Antibody Fv variants against a Coriobacteriales MmcQ/YjbR family protein

The starting design was an antibody Fv whose heavy chain (HC) and light chain (LC) sat together on a mostly helical face of an MmcQ/YjbR family DNA-binding protein from Coriobacteriales. Every structure here was predicted and every binding outcome inferred from those predictions, with nothing measured.

Target sequence: MDFANVDKRLLSLKCDPDRILELRAEWPDAVLPGYYSDGRTWISVDLDADLSEGLVLDLCDLSYRLVVAKLPKRVQRELAGG

Starting design: VH: QVQLQQSGAELVKPGASVKLSCKASGYSFTGYVMYWVKQRPGQGLEWIGEIIISEDSTNFNEKFKSKATLTVDKSSSTAYMQLSSLTSEDSAVYYCTRFYYNFYWGQGTLVTVSA VL: DIQMTQSPASLSVSVGETVTITCRASENIINRLAWYQQKQGKSPQLLVYAASYLADGVPSRFSGSGSGTQYSLKINSLQSEDFGSYYCQHAGILLSTFGGGTKLEIK

Numbering is sequential along each chain and follows no antibody scheme. Binder residues are marked HC or LC, and unmarked residues are the target's.

The first HC loop lay against D16, D18, R19 and E22, and the second reached A69 and K70. The third followed the helix from G54 to R65, where HC E50 formed a salt bridge. The LC ran alongside from E53 to V68, pairing LC R32 with D61, and extended to A80.

1. The first variant combined HC S28->T and HC G31->D. The serine had rested against D18 and hydrogen-bonded to E22, and the glycine backbone had bonded to R19. The changes yielded a binder predicted to grip the target far less firmly than the starting design, which remained the template for further changes. No reliable placement emerged, so new contacts could not be read. An aspartate may have been too bulky here, or unwelcome near acidic D16, D18 and E22.

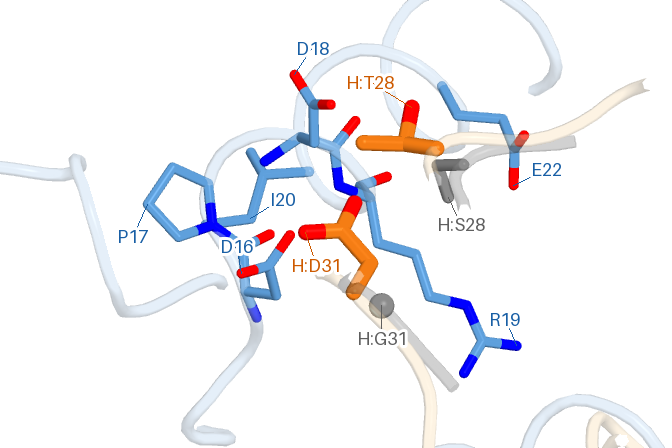
HC S28->T and HC G31->D are laid onto the template's pose near D16, D18, R19 and E22, with old side chains gray, new ones orange and target residues blue. Throughout, dashed lines are the polar contacts of just the one model drawn; a bond that most other predictions lack is treated as absent in the text.

2. HC S28->G and LC L94->G removed the serine beside D18 and E22 and a leucine that lay against V68, Q76 and A80. After these changes, the predicted affinity was lower, and the template was kept. HC G28 held only a backbone hydrogen bond to E22, and LC G94 just grazed R65, although LC Y53 gained contact with G54. Lost side-chain contact and more flexible loops were plausible causes.

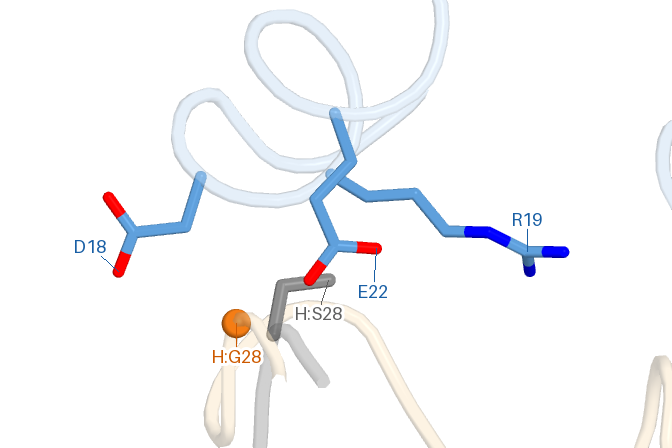
HC S28->G is shown with D18, R19 and E22.

3. HC Y32->P and HC Y100->P replaced two tyrosines. The first had leaned on R19 and bonded to E22, while the second had covered D58, D61 and R65 and bonded to D61. Relative to the template, the pair made the modelled interaction much weaker and was dropped. The complex could not be placed with confidence. Proline lacks the aromatic ring and hydroxyl and constrains the backbone, so either loop may have suffered.

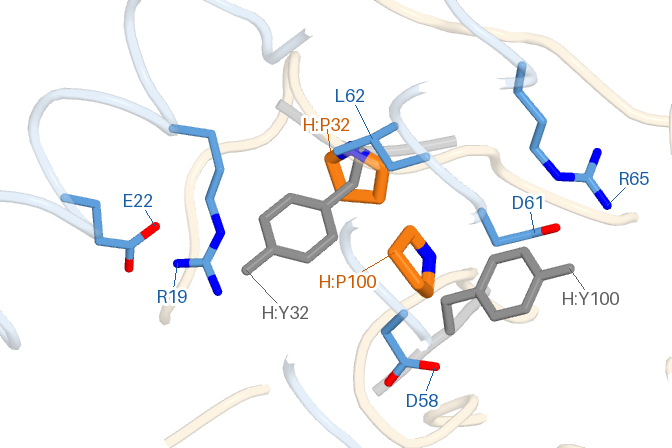
HC Y32->P and HC Y100->P are shown with R19, E22, D58, D61 and R65.

4. HC Y32->Q altered the same tyrosine at R19 and E22, and LC G92->M replaced a glycine whose backbone bonded to R65. The resulting binder was expected to hold the target far less firmly than the template and was set aside. Its position was too uncertain to assign contacts. Losing the ring against R19 or crowding the backbone near R65 could each have been responsible.

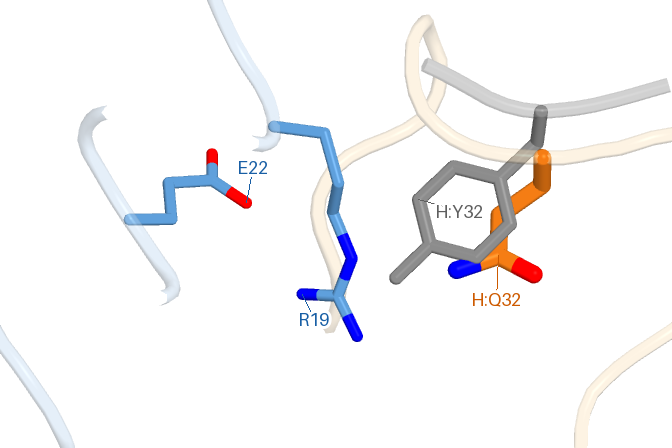
HC Y32->Q is shown beside R19 and E22.

5. HC Y101->W enlarged an aromatic residue lying over G54, L55 and D58. After this change, the computed affinity was higher, and the variant became the template. The tryptophan kept those contacts and also reached S52. Its broader ring probably covered more of the shallow surface at G54, where no side chain stood in the way.

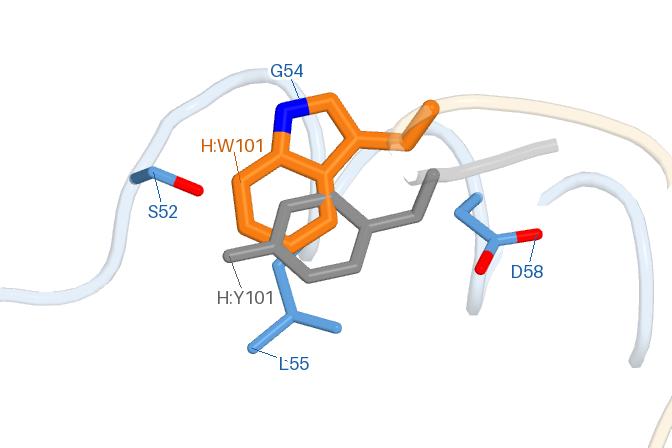
HC Y101->W is shown with S52, G54, L55 and D58.

6. HC E50->F replaced the salt-bridge partner of R65, and LC I93->F replaced an isoleucine touching Y64 and R65. Together they made the predicted interaction far weaker than the template's, and neither was kept. There was no trustworthy pose to inspect. A likely difficulty was that R65 lost a countercharge while bulky rings were added around it.

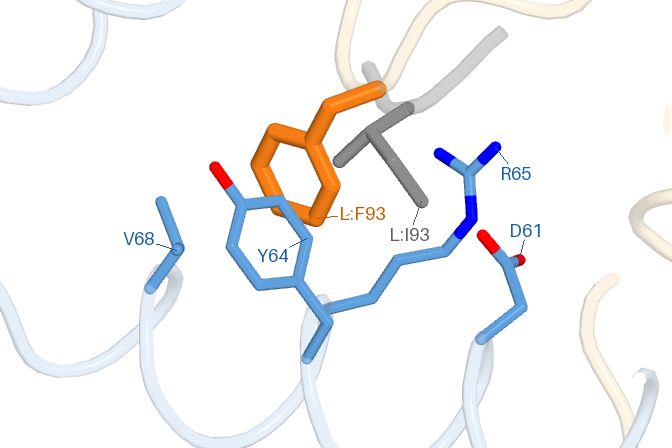
LC I93->F is shown with D61, Y64, R65 and V68.

7. HC G31->Y and HC V33->Q changed the glycine bonded through its backbone to R19 and a valine that brushed L62 and R65. This yielded a binder modelled to grip much less firmly, so the template stood. The prediction settled on no dependable arrangement. The larger side chains may not have fitted where the first HC loop ran close to the target.

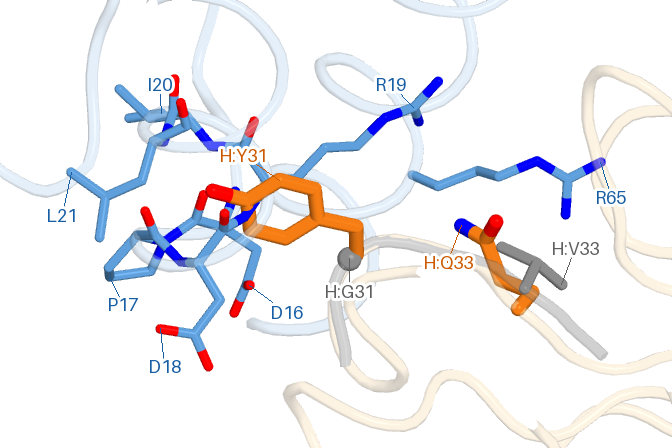
HC G31->Y and HC V33->Q are laid onto the template's pose near D16, D18, R19 and R65.

8. HC I52->L and HC F99->Y were conservative changes to residues that both rested against R65. Afterward the expected affinity was higher, and both entered the template. HC L52 now reached L66 as well as R65, and HC Y99 stayed against R65 while hydrogen-bonding to D61. HC V33 also closed on R65, though LC L94 lost V68. The added nonpolar contact and the new hydroxyl may both have helped, but their shares could not be separated.

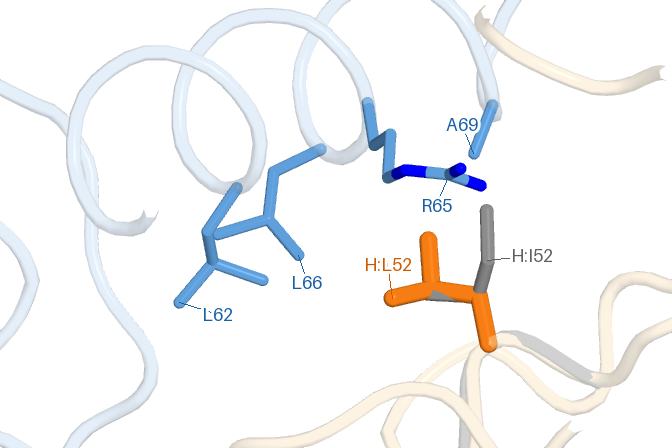
HC I52->L is shown with L62, R65, L66 and A69.

9. HC T30->Y replaced a threonine hydrogen-bonded to D16, and HC S54->N replaced a serine in slight contact with D16 and L66. Relative to the template, they made the computed interaction much weaker and were discarded. HC Y30 lay against D18, and HC N54 took up bonding to D16. HC S28 lost its hold on D18, and HC Y100 traded L57 for R19 and L55. The new tyrosine may have displaced its loop and shifted how the Fv sat.

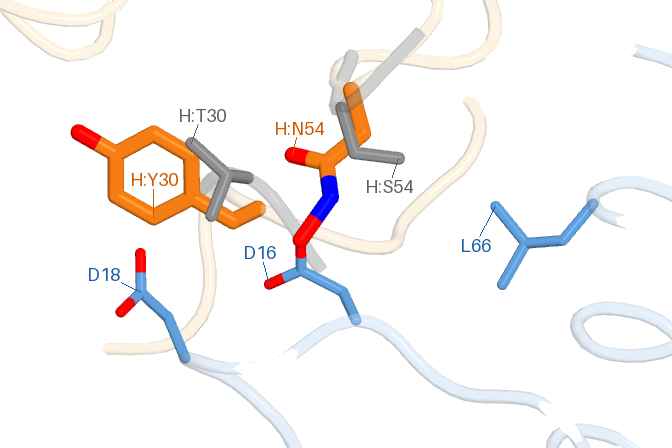
HC T30->Y and HC S54->N are shown with D16, D18 and L66.

10. HC Y100->G removed a ring that by then lay on L57 and D58, and LC I93->L reshaped a side chain touching D61, Y64 and R65. The pair yielded a binder predicted to grip more firmly, and it became the template. HC G100 only skimmed D58, while LC L93 kept D61 and Y64 and made a backbone hydrogen bond to R65. HC S28 lost a bond to the D18 backbone. Glycine may have eased crowding, or leucine may have seated its loop better, but neither was tried alone.

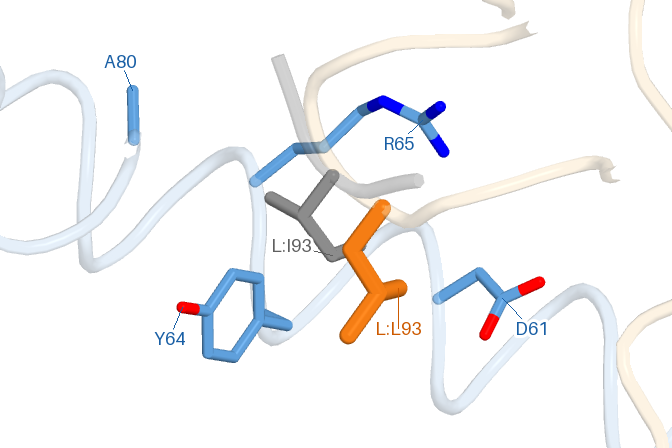
LC I93->L is shown with D61, Y64, R65 and A80.

11. HC Y32->E replaced the tyrosine that lay along R19 and bonded to it and to E22, while HC G100->M added a side chain near D58. After these changes, the modelled affinity was far lower, and the template was retained. HC E32 formed a salt bridge with R19, and HC M100 scarcely met D58. HC S28 and HC T30 lost contacts with D18, E22 and D16, and HC R98 came near the like-charged R19. The salt bridge apparently could not offset that disruption.

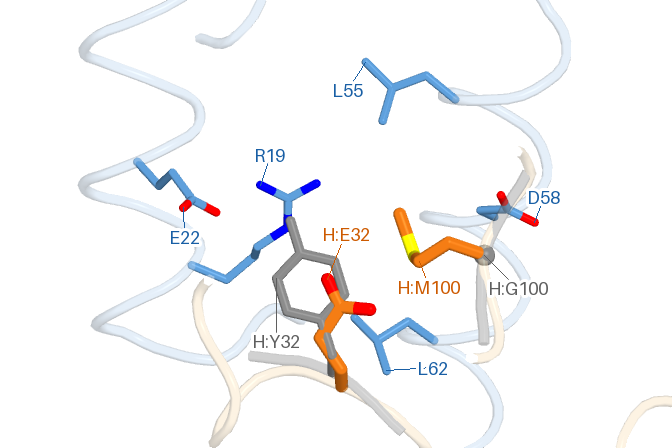
HC Y32->E and HC G100->M are shown with R19, E22, L55, D58 and L62.

12. HC Y32->S, made alone, put a short hydroxyl side chain in place of the tyrosine at R19 and E22. Relative to the template, it made the predicted interaction weaker and was not adopted. The serine found no consistent partner, HC S28 shifted toward R19 at the expense of contacts with D18 and E22, and HC V33 left R65. The tyrosine's ring and reach therefore seemed to support the whole loop.

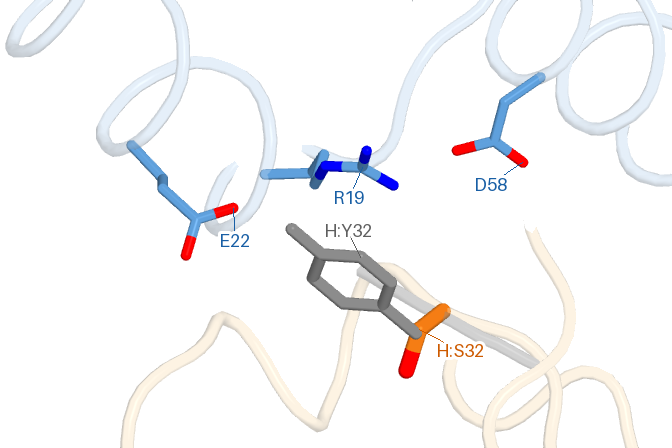
HC Y32->S is shown with R19, E22 and D58.

13. HC W101->F shrank the ring over G54 and D58, and LC L93->I restored isoleucine beside D61, Y64 and R65. The resulting binder was computed to grip about as firmly as the template, which stayed in place. HC F101 covered G54, L55 and D58, and LC I93 kept the leucine's neighbors without its backbone bond to R65. LC L94 lost contact with Y64. Similar side chains appeared able to do much the same job at these sites.

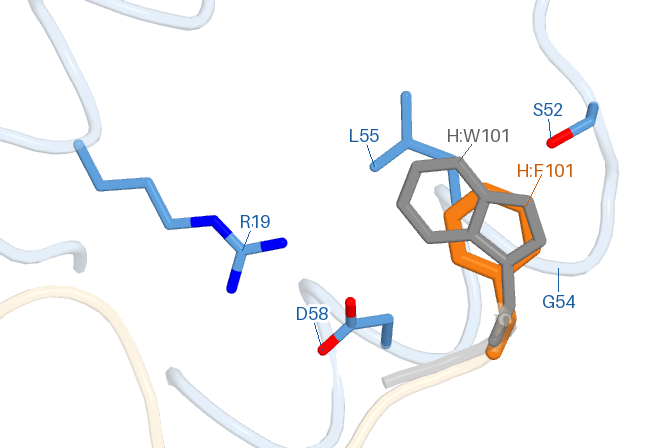
HC W101->F is shown with S52, G54, L55 and D58.

14. HC G31->N changed the glycine bonded to R19, and LC L93->M changed the leucine that met D61, Y64 and R65. After this pair, the predicted affinity was lower, and neither change was carried forward. HC N31 touched R19 without the backbone bond, and LC M93 kept Y64 and R65 but lost D61. HC S28 loosened from D18 and E22, and HC S54 replaced HC T30 as a partner of D16, with acidic HC E55 also nearby. Disturbance of the first HC loop was a plausible cause, though the methionine could have contributed.

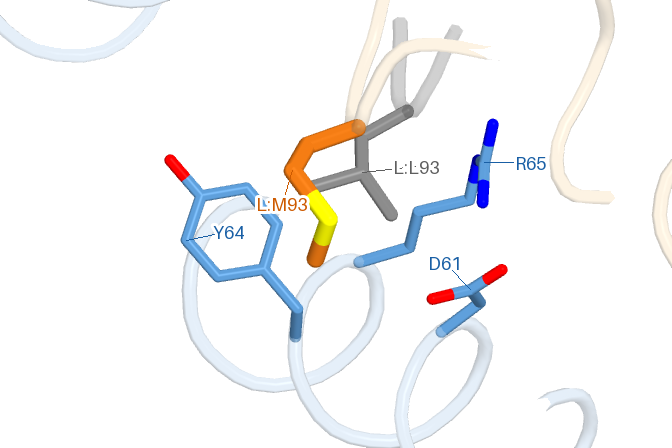
LC L93->M is shown with D61, Y64 and R65.

15. HC S54->G removed a serine that lightly touched D16 and L66, and LC Y53->F took the hydroxyl off a ring resting on E53. They made the modelled interaction neither appreciably stronger nor weaker, and the template was unchanged. HC G54 still grazed D16, LC F53 stayed on E53, and HC E55 gained contact with L66. Neither hydroxyl seemed to contribute much.

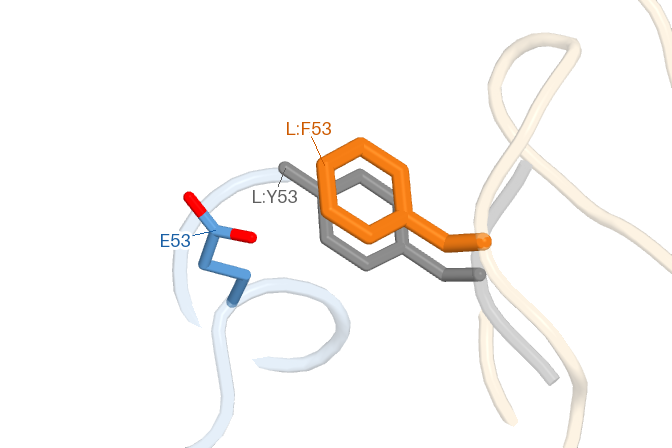
LC Y53->F is shown beside E53.

16. HC W101->Y returned tyrosine to the site over G54 and D58, and LC L95->T replaced a leucine at the fringe of A80. These yielded a binder expected to hold about as firmly as the template, which was kept. HC Y101 lay on G54, L55 and D58, and LC T95 remained marginal at A80. Tryptophan's earlier advantage may have depended on the surrounding loop, since altered, but the contacts did not settle this.

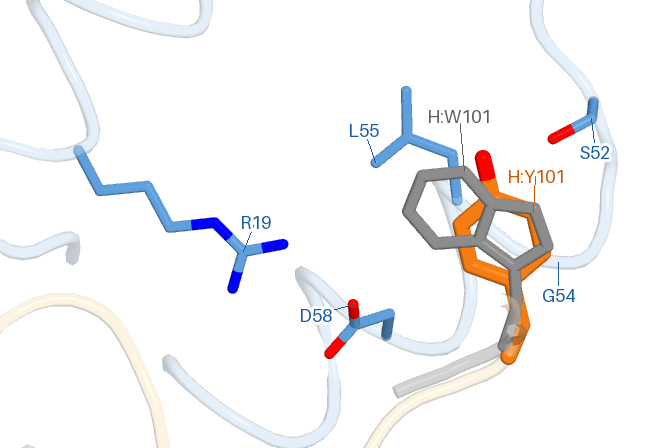
HC W101->Y is shown with S52, G54, L55 and D58.

17. LC A50->W put a large ring where alanine had only just reached L57. After this change, the computed affinity was about the same, and the alanine stayed. The tryptophan lay against L57 and D61 and hydrogen-bonded to D58. However, HC V33, HC W101 and LC L93 lost packing against R65, D58 and D61 respectively, and LC R32 approached the like-charged R65. The gains and losses may have cancelled.

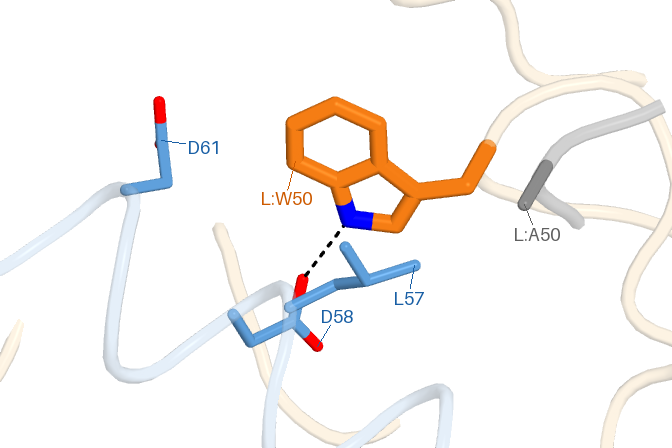
LC A50->W is shown with L57, D58 and D61.

The best design overall was variant 10, carrying HC I52->L, HC F99->Y, HC Y100->G, HC Y101->W and LC I93->L. It was predicted to bind far better than the starting design, with moderate confidence in the modelled interface.

Final design: VH: QVQLQQSGAELVKPGASVKLSCKASGYSFTGYVMYWVKQRPGQGLEWIGEILISEDSTNFNEKFKSKATLTVDKSSSTAYMQLSSLTSEDSAVYYCTRYGWNFYWGQGTLVTVSA VL: DIQMTQSPASLSVSVGETVTITCRASENIINRLAWYQQKQGKSPQLLVYAASYLADGVPSRFSGSGSGTQYSLKINSLQSEDFGSYYCQHAGLLLSTFGGGTKLEIK

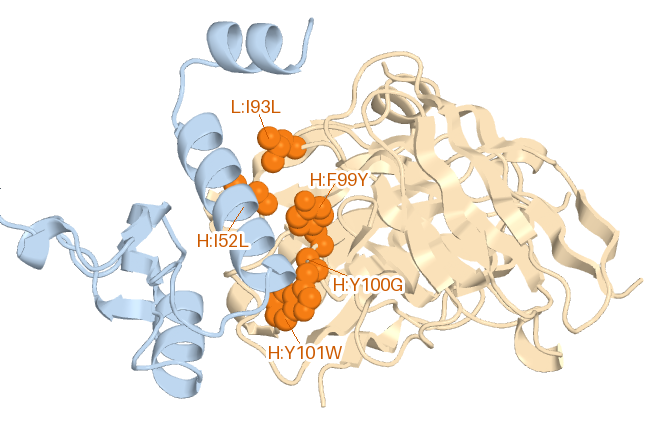
The whole final complex is shown with the target pale blue, the binder pale orange and the side chains that differ from the start as orange spheres.

The predictions favored a binder that surrounded R65 and D61 with complementary groups: an acid at HC 50, arginine at LC 32, tyrosine at HC 99, glycine at LC 92, and aliphatic side chains at HC 52 and LC 93. At D16, D18, R19 and E22, they favored the original first loop, with small polar HC S28 and HC T30, HC G31 and the full tyrosine at HC 32. They also favored an aromatic ring at HC 101 over G54 and D58, next to glycine at HC 100, and leucine at LC 94 toward A80. Many of these preferences came from paired changes and were correspondingly tentative.

The changes to avoid, on these predictions, were replacing HC Y32, adding bulk at HC 30 or HC 31, putting proline into the contact loops, and crowding R65 or removing its acidic partner. Smaller side chains at HC 54, LC 53 and LC 95, or a larger one at LC 50, brought no clear predicted gain.